The target is the histidine biosynthesis bifunctional protein HisIE, of which the sequence shown may be a single domain.

Target sequence: MVVPVVVQDMHTKEVLIVAYANEEALLETFKRGEAVFYSTSRNELWHKGATSGDILAVIEVRVNCEQNSLLYLVQPQGQGACHTKNSDGSYRSSCYYRSINSAGELRLVQ

Starting binder, a 70-residue minibinder: GSRRFERALRWLTVFARLYIRQGQPDRFEELLRRMLADGSFERILGDPDNPAAARRLYEAARARFRRALS

In silico complex, binder last:
Amino acid sequence: MVVPVVVQDMHTKEVLIVAYANEEALLETFKRGEAVFYSTSRNELWHKGATSGDILAVIEVRVNCEQNSLLYLVQPQGQGACHTKNSDGSYRSSCYYRSINSAGELRLVQ
Amino acid sequence: GSRRFERALRWLTVFARLYIRQGQPDRFEELLRRMLADGSFERILGDPDNPAAARRLYEAARARFRRALS
Repeated sequence: MVVPVVVQDMHTKEVLIVAYANEEALLETFKRGEAVFYSTSRNELWHKGATSGDILAVIEVRVNCEQNSLLYLVQPQGQGACHTKNSDGSYRSSCYYRSINSAGELRLVQ
Repeated sequence: GSRRFERALRWLTVFARLYIRQGQPDRFEELLRRMLADGSFERILGDPDNPAAARRLYEAARARFRRALS
């Protein structure tokens, strides 16, 4: 069983990342109160922020209407949910920092 | 306390719904039995020496699961 997980900042309501969880990742998240995902490309657990300190504390879990995906309402514990940085060196709060325009080009959201 | 219990029961209710939707209800019952046997519920409740509270959580989660199946 692998389910999609949407991650949203509980205060700003910003959607931060979308990832996947298998049974083991769900159990580790439950036990720790911190987001643990499953990497479908690497077939291994991914404890978000365990090394960097950008841990996502899971405050509330919701399920969609079809009961086949999850929403984590989180409180980020570190600098940002995304591993990339803005040009000024600050961390990006969300991995959804670019939009696609009518020409198919990626543009930074500001 | 009761806040940890209610939070844990909500998580287990979510798990029950996911397993049922994926056509794997028997795996959820096995998960519950495994978590009861290995002390997971005591740790989640923050009360490692309270098997009675762990048993209550197990029974509550199983009841939620049975309602979701019906």

Everything said here about structure and binding comes from computer prediction; none of it has been measured in an assay.

The first variant carries three mutations in helix 1 of the binder: R3A, V14A and F15M. In the starting design, which is the first parent sequence, R3 has no steady contact with the target. V14 rests against V61, on a target strand, and F15 lies against L26 and F30, on a target helix. The variant is expected to be a far stronger binder than the parent sequence, and it becomes the new parent. A14 still meets V61, while M15 makes only light contact with L26 and L27. Elsewhere, the binder's L18 gains V3 and its F41 gains F30, L31 exchanges L27 for E23, and R34 loses its salt bridge with E23. The smaller A14 and the more flexible M15 may let the helix settle better, but the three mutations came together and their shares can't be separated.

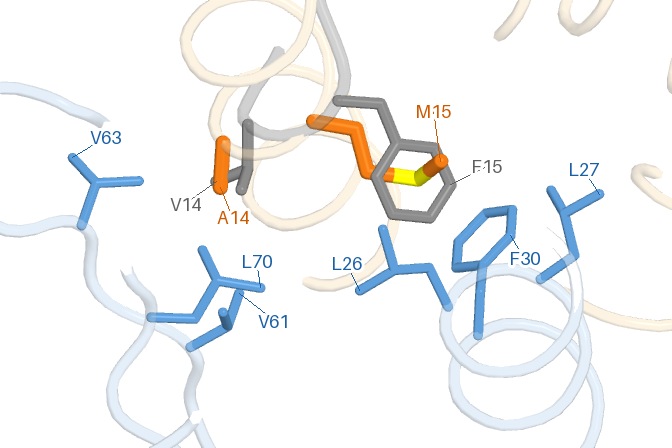
Close-up of F15M and V14A, with the old side chains in gray, the new ones in orange and the target's L26, L27, F30, V61, V63 and L70 in blue. Only one of the repeated predictions is pictured each time, with dashes for its possible hydrogen bonds; a bond that most other predictions lack is treated as absent in the text.

The next variant combines A14L and L18T, one turn apart on helix 1. In the parent sequence, A14 sits against V61, and L18 reaches V3, N68 and L70, a mostly greasy patch with one polar neighbor. Computed binding goes down sharply, and the parent sequence stays. The model no longer places the binder reliably, so there are no new contacts to read. A likely factor is that threonine, smaller and more polar than leucine, suits V3 and L70 less well, though the added bulk at position 14 could matter just as much.

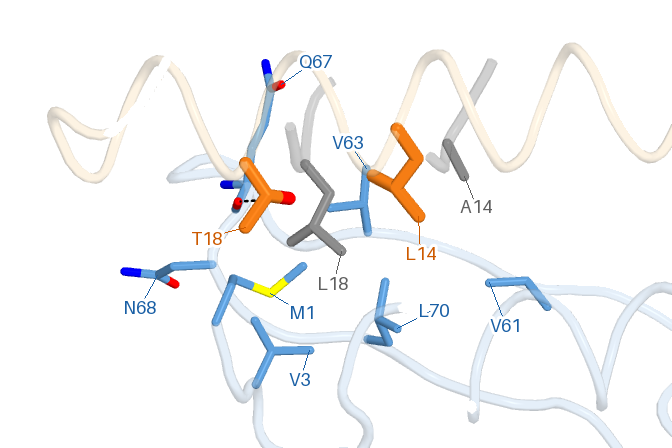
Close-up of L18T and A14L, with the target's M1, V3, V61, V63, Q67, N68 and L70.

Three arginines of helix 1 change together in the variant with R7L, R10L and R21F. R7 lightly touches V58 and I59, and R10 lightly touches V61. R21 does more: its side chain hydrogen-bonds to the backbone of E66, forms a salt bridge with the same residue and lies along Q67. This variant scores far below the parent sequence and is set aside. Its predicted position on the target is too uncertain to interpret. One plausible reason is that phenylalanine puts a large, greasy ring beside the charged E66 and the polar Q67, but the two leucines may contribute too.

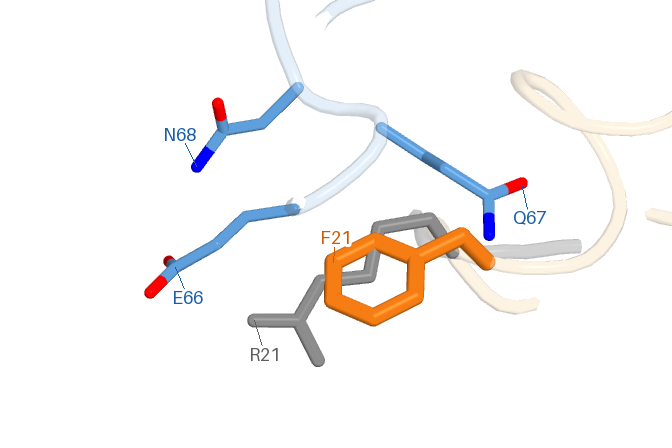
Close-up of R21F, with the target's E66, Q67 and N68.

G1S is a single mutation in the loop at the binder's start, where G1 has no steady contact with the target. The variant scores about level with the parent sequence, which is kept. S1 doesn't reach the target either, and a small change far from the interface would be expected to matter little.

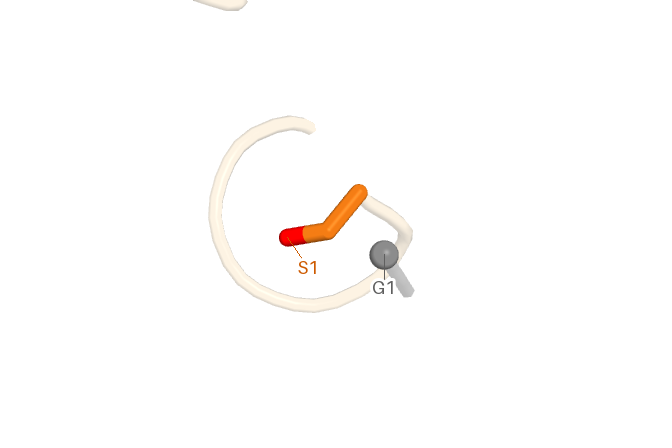
Close-up of G1S, with no target residue near enough to be drawn.

Another variant brings together R10I and L12D in helix 1 and I44F in helix 3. R10 grazes V61, L12 packs against F30, and I44 touches F30 and K31. The variant is expected to be a far weaker binder, so the parent sequence remains in place. No dependable arrangement of the complex emerges. The most obvious mismatch is D12, which would set a negative charge against the aromatic F30 where a greasy leucine had been. With three mutations at once, that remains an inference.

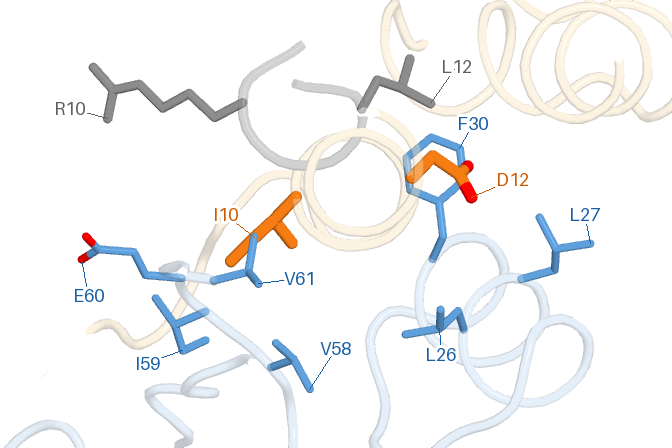
Close-up of R10I and L12D, laid onto the earlier design's pose, with the target's L26, L27, F30, V58, I59, E60 and V61.

Y19W, near the end of helix 1, is paired with S40A at helix 3. Y19 lies against M1 and E23 and also hydrogen-bonds to E23, a charged residue on a target helix. S40 makes slight contact with K31. Computed binding falls a long way, and the parent sequence is unchanged. The prediction gives no trustworthy placement for W19 or A40. Tryptophan is aromatic like tyrosine, but it is larger and has no hydroxyl group, which may be why it is a poor substitute beside E23; the loss of the serine hydroxyl at position 40 can't be ruled out.

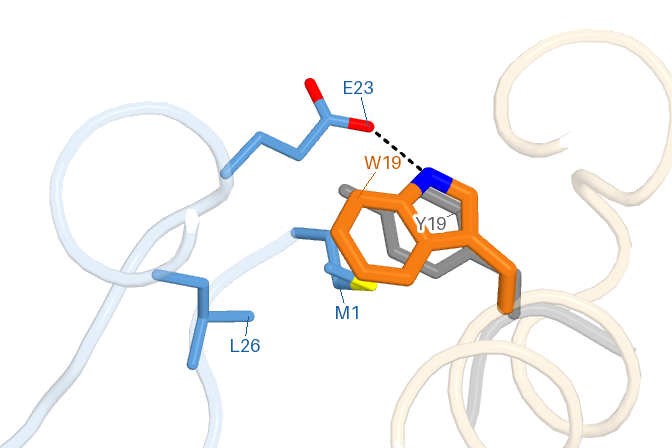
Close-up of Y19W, with the target's M1, E23 and L26.

R17A in helix 1 and R43E in helix 3 form the next pair. R17 lies against Q67, in a target loop, whereas R43 has no steady contact. This variant scores above the parent sequence and replaces it. A17 still touches Q67, and its backbone now hydrogen-bonds to that residue. E43 comes lightly against K31, where opposite charges should attract. L31 moves back from E23 to L27, R34 regains its salt bridge with E23, and F41 loses F30. The small alanine may allow a closer approach to Q67, but nothing here separates its effect from that of E43.

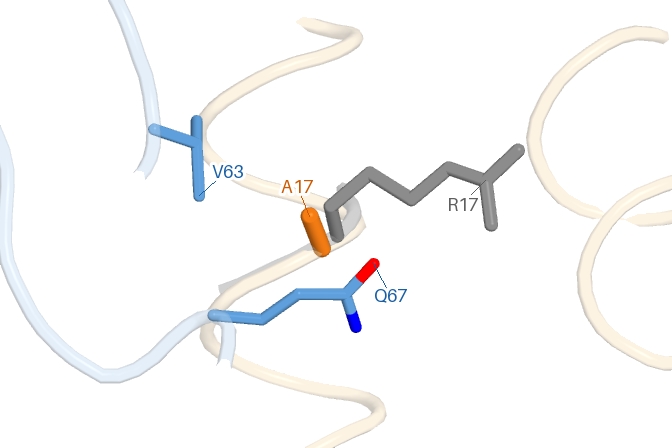
Close-up of R17A, with the target's V63 and Q67.

The variant with W11L, L31V and I44Q alters one residue in each of the three helices that face the target. W11 spans T29, F30, V61 and Y72; L31 packs against L27; and I44 meets F30 and K31. The variant is expected to be a weaker binder, and the parent sequence is retained. L11 keeps F30 and V61 but not T29 or Y72, V31 only brushes E23 and L27, and Q44 keeps F30 alone. R7, S40 and F41 gain contacts with I59, K31 and F30 respectively, while A14 loses V61. The smaller side chains at positions 11 and 31 probably cover less of the greasy surface, though the share of each mutation is unknown.

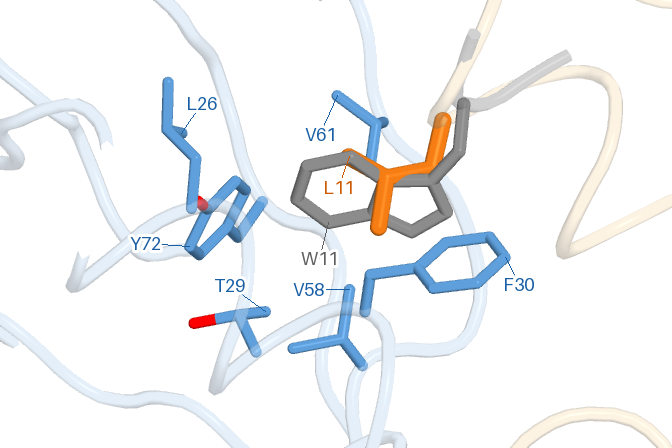
Close-up of W11L, with the target's L26, T29, F30, V58, V61 and Y72.

R21G stands alone, near the end of helix 1. In the current parent sequence, the R21 side chain hydrogen-bonds to the backbone of E66 and packs against E66 and Q67. Computed binding goes up, and the variant becomes the parent sequence. G21 has only slight contact with E66 and Q67, so the gain comes despite a lost hydrogen bond. Nearby, Q22 picks up V3 and N68, and M15 picks up L26, while W11 gives up T29 and Y72. Removing a long, charged side chain may give these neighbors room, but the contacts don't fully explain the improvement.

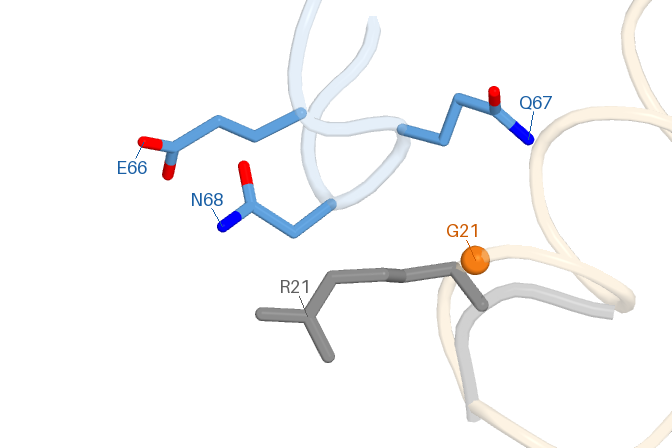
Close-up of R21G, with the target's E66, Q67 and N68.

A14V returns to helix 1, joined by F41L in helix 3. A14 rests against V61, and F41 lightly touches F30. The variant scores far below the parent sequence, which stays as it was. The whole binder shifts: V14 now meets F30 and L41 has no steady contact. M15, L18 and I44 gain E23, M1 and L27, but A8 and L12 both lose F30, and W11 loses V61. Valine's extra bulk could help push the helix out of place, although F41L may share the blame.

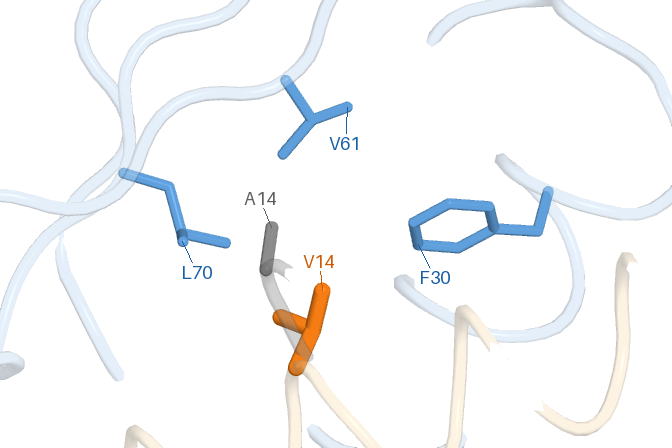
Close-up of A14V, with the target's F30, V61 and L70.

Three mutations follow together: I20M and Q22F in helix 1 and I44V in helix 3. I20 touches Q67 lightly, Q22 contacts M1, V3 and N68, and I44 lies against F30 and K31. This is predicted to be a weaker binder, and it isn't carried forward. Yet all three new residues touch the same target residues as before, and E43 even gains a firmer contact with K31. The contacts therefore don't explain the drop, and which mutation causes it is unclear.

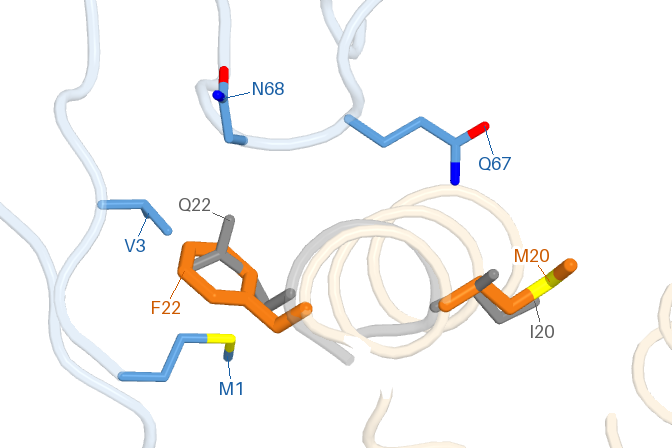
Close-up of Q22F and I20M, with the target's M1, V3, Q67 and N68.

A17H and L18K are neighbors on helix 1. A17 touches V63 and Q67 and hydrogen-bonds to Q67 through its backbone; L18 packs against V3, N68 and L70. Computed binding drops steeply, leaving the parent sequence in place. The binder has no reliable predicted position. Lysine would bring a positive charge to the greasy side chains of V3 and L70, a likely mismatch, while histidine is much bulkier than alanine. Either could be responsible.

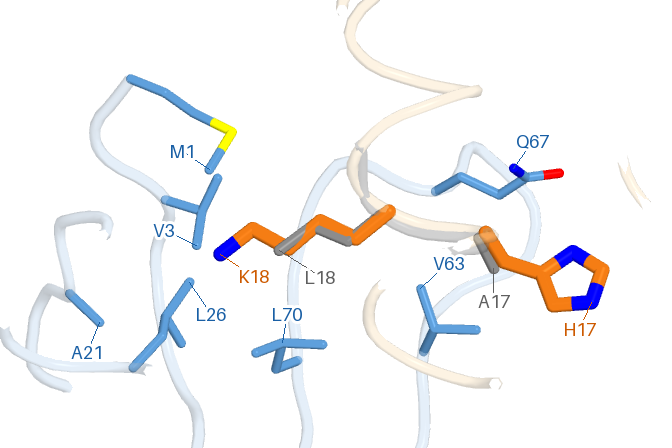
Close-up of L18K and A17H, laid onto the earlier design's pose, with the target's M1, V3, A21, L26, V63, Q67 and L70.

G21F in helix 1 comes with R34V in helix 2. G21 lightly touches E66 and Q67, and R34 lightly touches E23 and L27. The variant is expected to be a much weaker binder than the parent sequence, which is kept. F21 actually makes more contact than glycine did, packing against E66, Q67 and N68, but Q22 loses both V3 and N68. V34 has no steady contact and no charge to attract E23. The large ring may gain its own contacts at its neighbor's expense, with an unknown contribution from position 34.

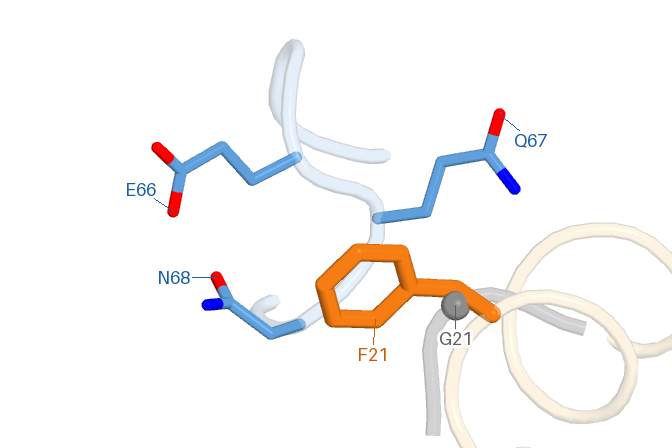
Close-up of G21F, with the target's E66, Q67 and N68.

A8Y, W11Q and L18D all fall on helix 1. A8 sits against F30; W11 packs against L26, F30 and V61; and L18 contacts V3, N68 and L70. The variant scores far below the parent sequence and goes no further. Its predicted pose is too unsure to give contacts. Two greasy side chains have become polar or charged where the target is largely greasy, which probably hurts, but the bulk of Y8 may add to the problem.

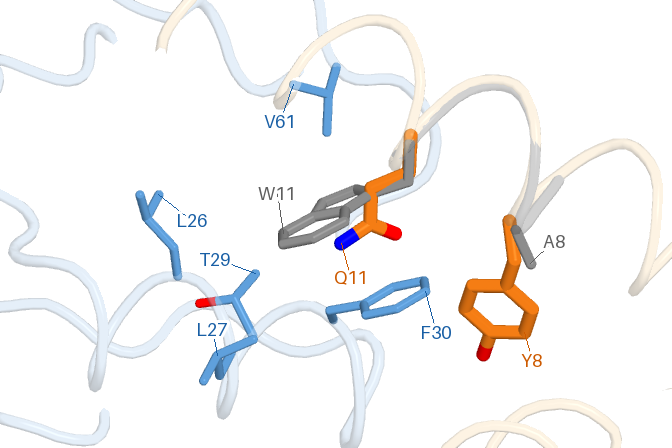
Close-up of W11Q and A8Y, laid onto the earlier design's pose, with the target's L26, L27, T29, F30 and V61.

The variant with A3S, Q22R and A37R has just one mutation at the interface. A3 and A37 have no steady contact with the target, while Q22 touches M1, V3 and N68. Computed binding goes down by a large margin, so the parent sequence stands. S3 and R37 remain out of contact. R22 keeps M1 and its side chain hydrogen-bonds to the backbone of V2, but V3 and N68 are lost. W11 trades L26 for T29 and Y72, M15 gains L27, and R27 loses its salt bridge with E23. The exchange of contacts is mixed and doesn't clearly account for so large a fall.

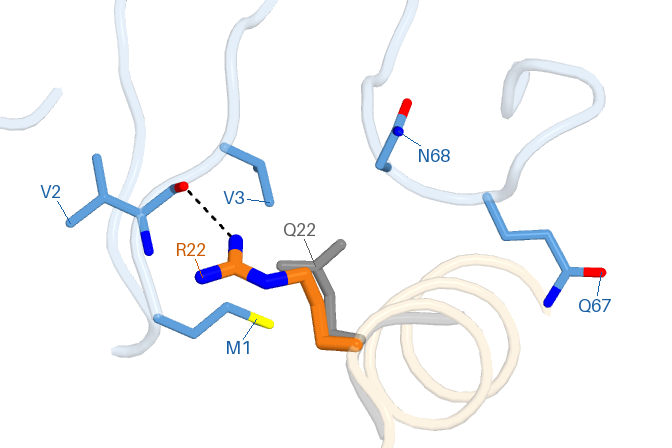
Close-up of Q22R, with the target's M1, V2, V3, Q67 and N68.

Y19P in helix 1 is combined with R34N in helix 2. Y19 packs against M1 and E23 and hydrogen-bonds to E23, while R34 lightly touches E23 and L27. The variant is expected to be a far weaker binder, and the parent sequence is not replaced. The model can't settle on a position for it. Proline fits poorly within a helix and has no hydroxyl group, so it probably disturbs both the helix and the contact with E23; R34N may add to the loss.

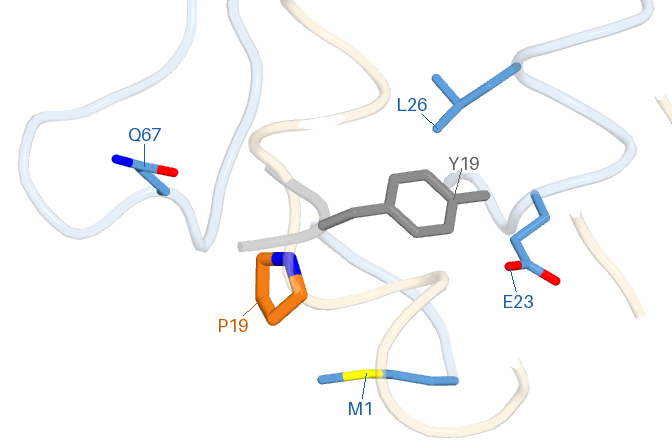
Close-up of Y19P, with the target's M1, E23, L26 and Q67.

The best design is therefore the parent sequence established by R21G, which also carries R3A, V14A, F15M, R17A and R43E. It is predicted to bind far more strongly than the starting design.

Final binder: GSARFERALRWLTAMAALYIGQGQPDRFEELLRRMLADGSFEEILGDPDNPAAARRLYEAARARFRRALS

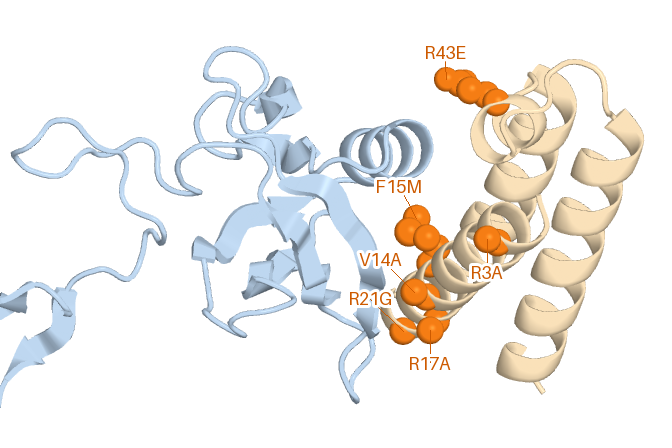
The whole final complex, with the target in pale blue, the binder in pale orange and the side chains that differ from the start as orange spheres.

For this target, the predictions favor a binder whose helix 1 carries most of the interface. Its greasy face needs W11 and L12 against F30, with W11 also reaching L26 and V61, and L18 against V3 and L70. Polar or charged replacements at these positions appear only in variants that score worse, always alongside other mutations. Small residues seem to suit positions 14 and 17: A14 fits by V61, and A17 leaves its backbone free to bond with Q67. Larger side chains at 14 accompany large losses, as does histidine at 17.

Near the end of that helix, Y19 offers both an aromatic ring and a hydroxyl group beside M1 and E23, and neither tryptophan nor proline replaces it well in the variants seen. Q22 suits the mixed surface of M1, V3 and N68 better than phenylalanine or arginine appears to. At position 21, glycine is favored over arginine in a direct comparison, while both variants with phenylalanine there fare badly. A lost hydrogen bond, then, need not mean weaker predicted binding, and added contact need not mean stronger.

Helices 2 and 3 complete the site. R27 supplies a positive charge for E23, L31 covers L27, M35 and I44 pack against F30, and S40 hydrogen-bonds to K31. What to avoid is charge against the greasy patch, bulk where helix 1 lies close, and proline inside that helix. Because most mutations came in groups, these are preferences to check one at a time, not settled rules.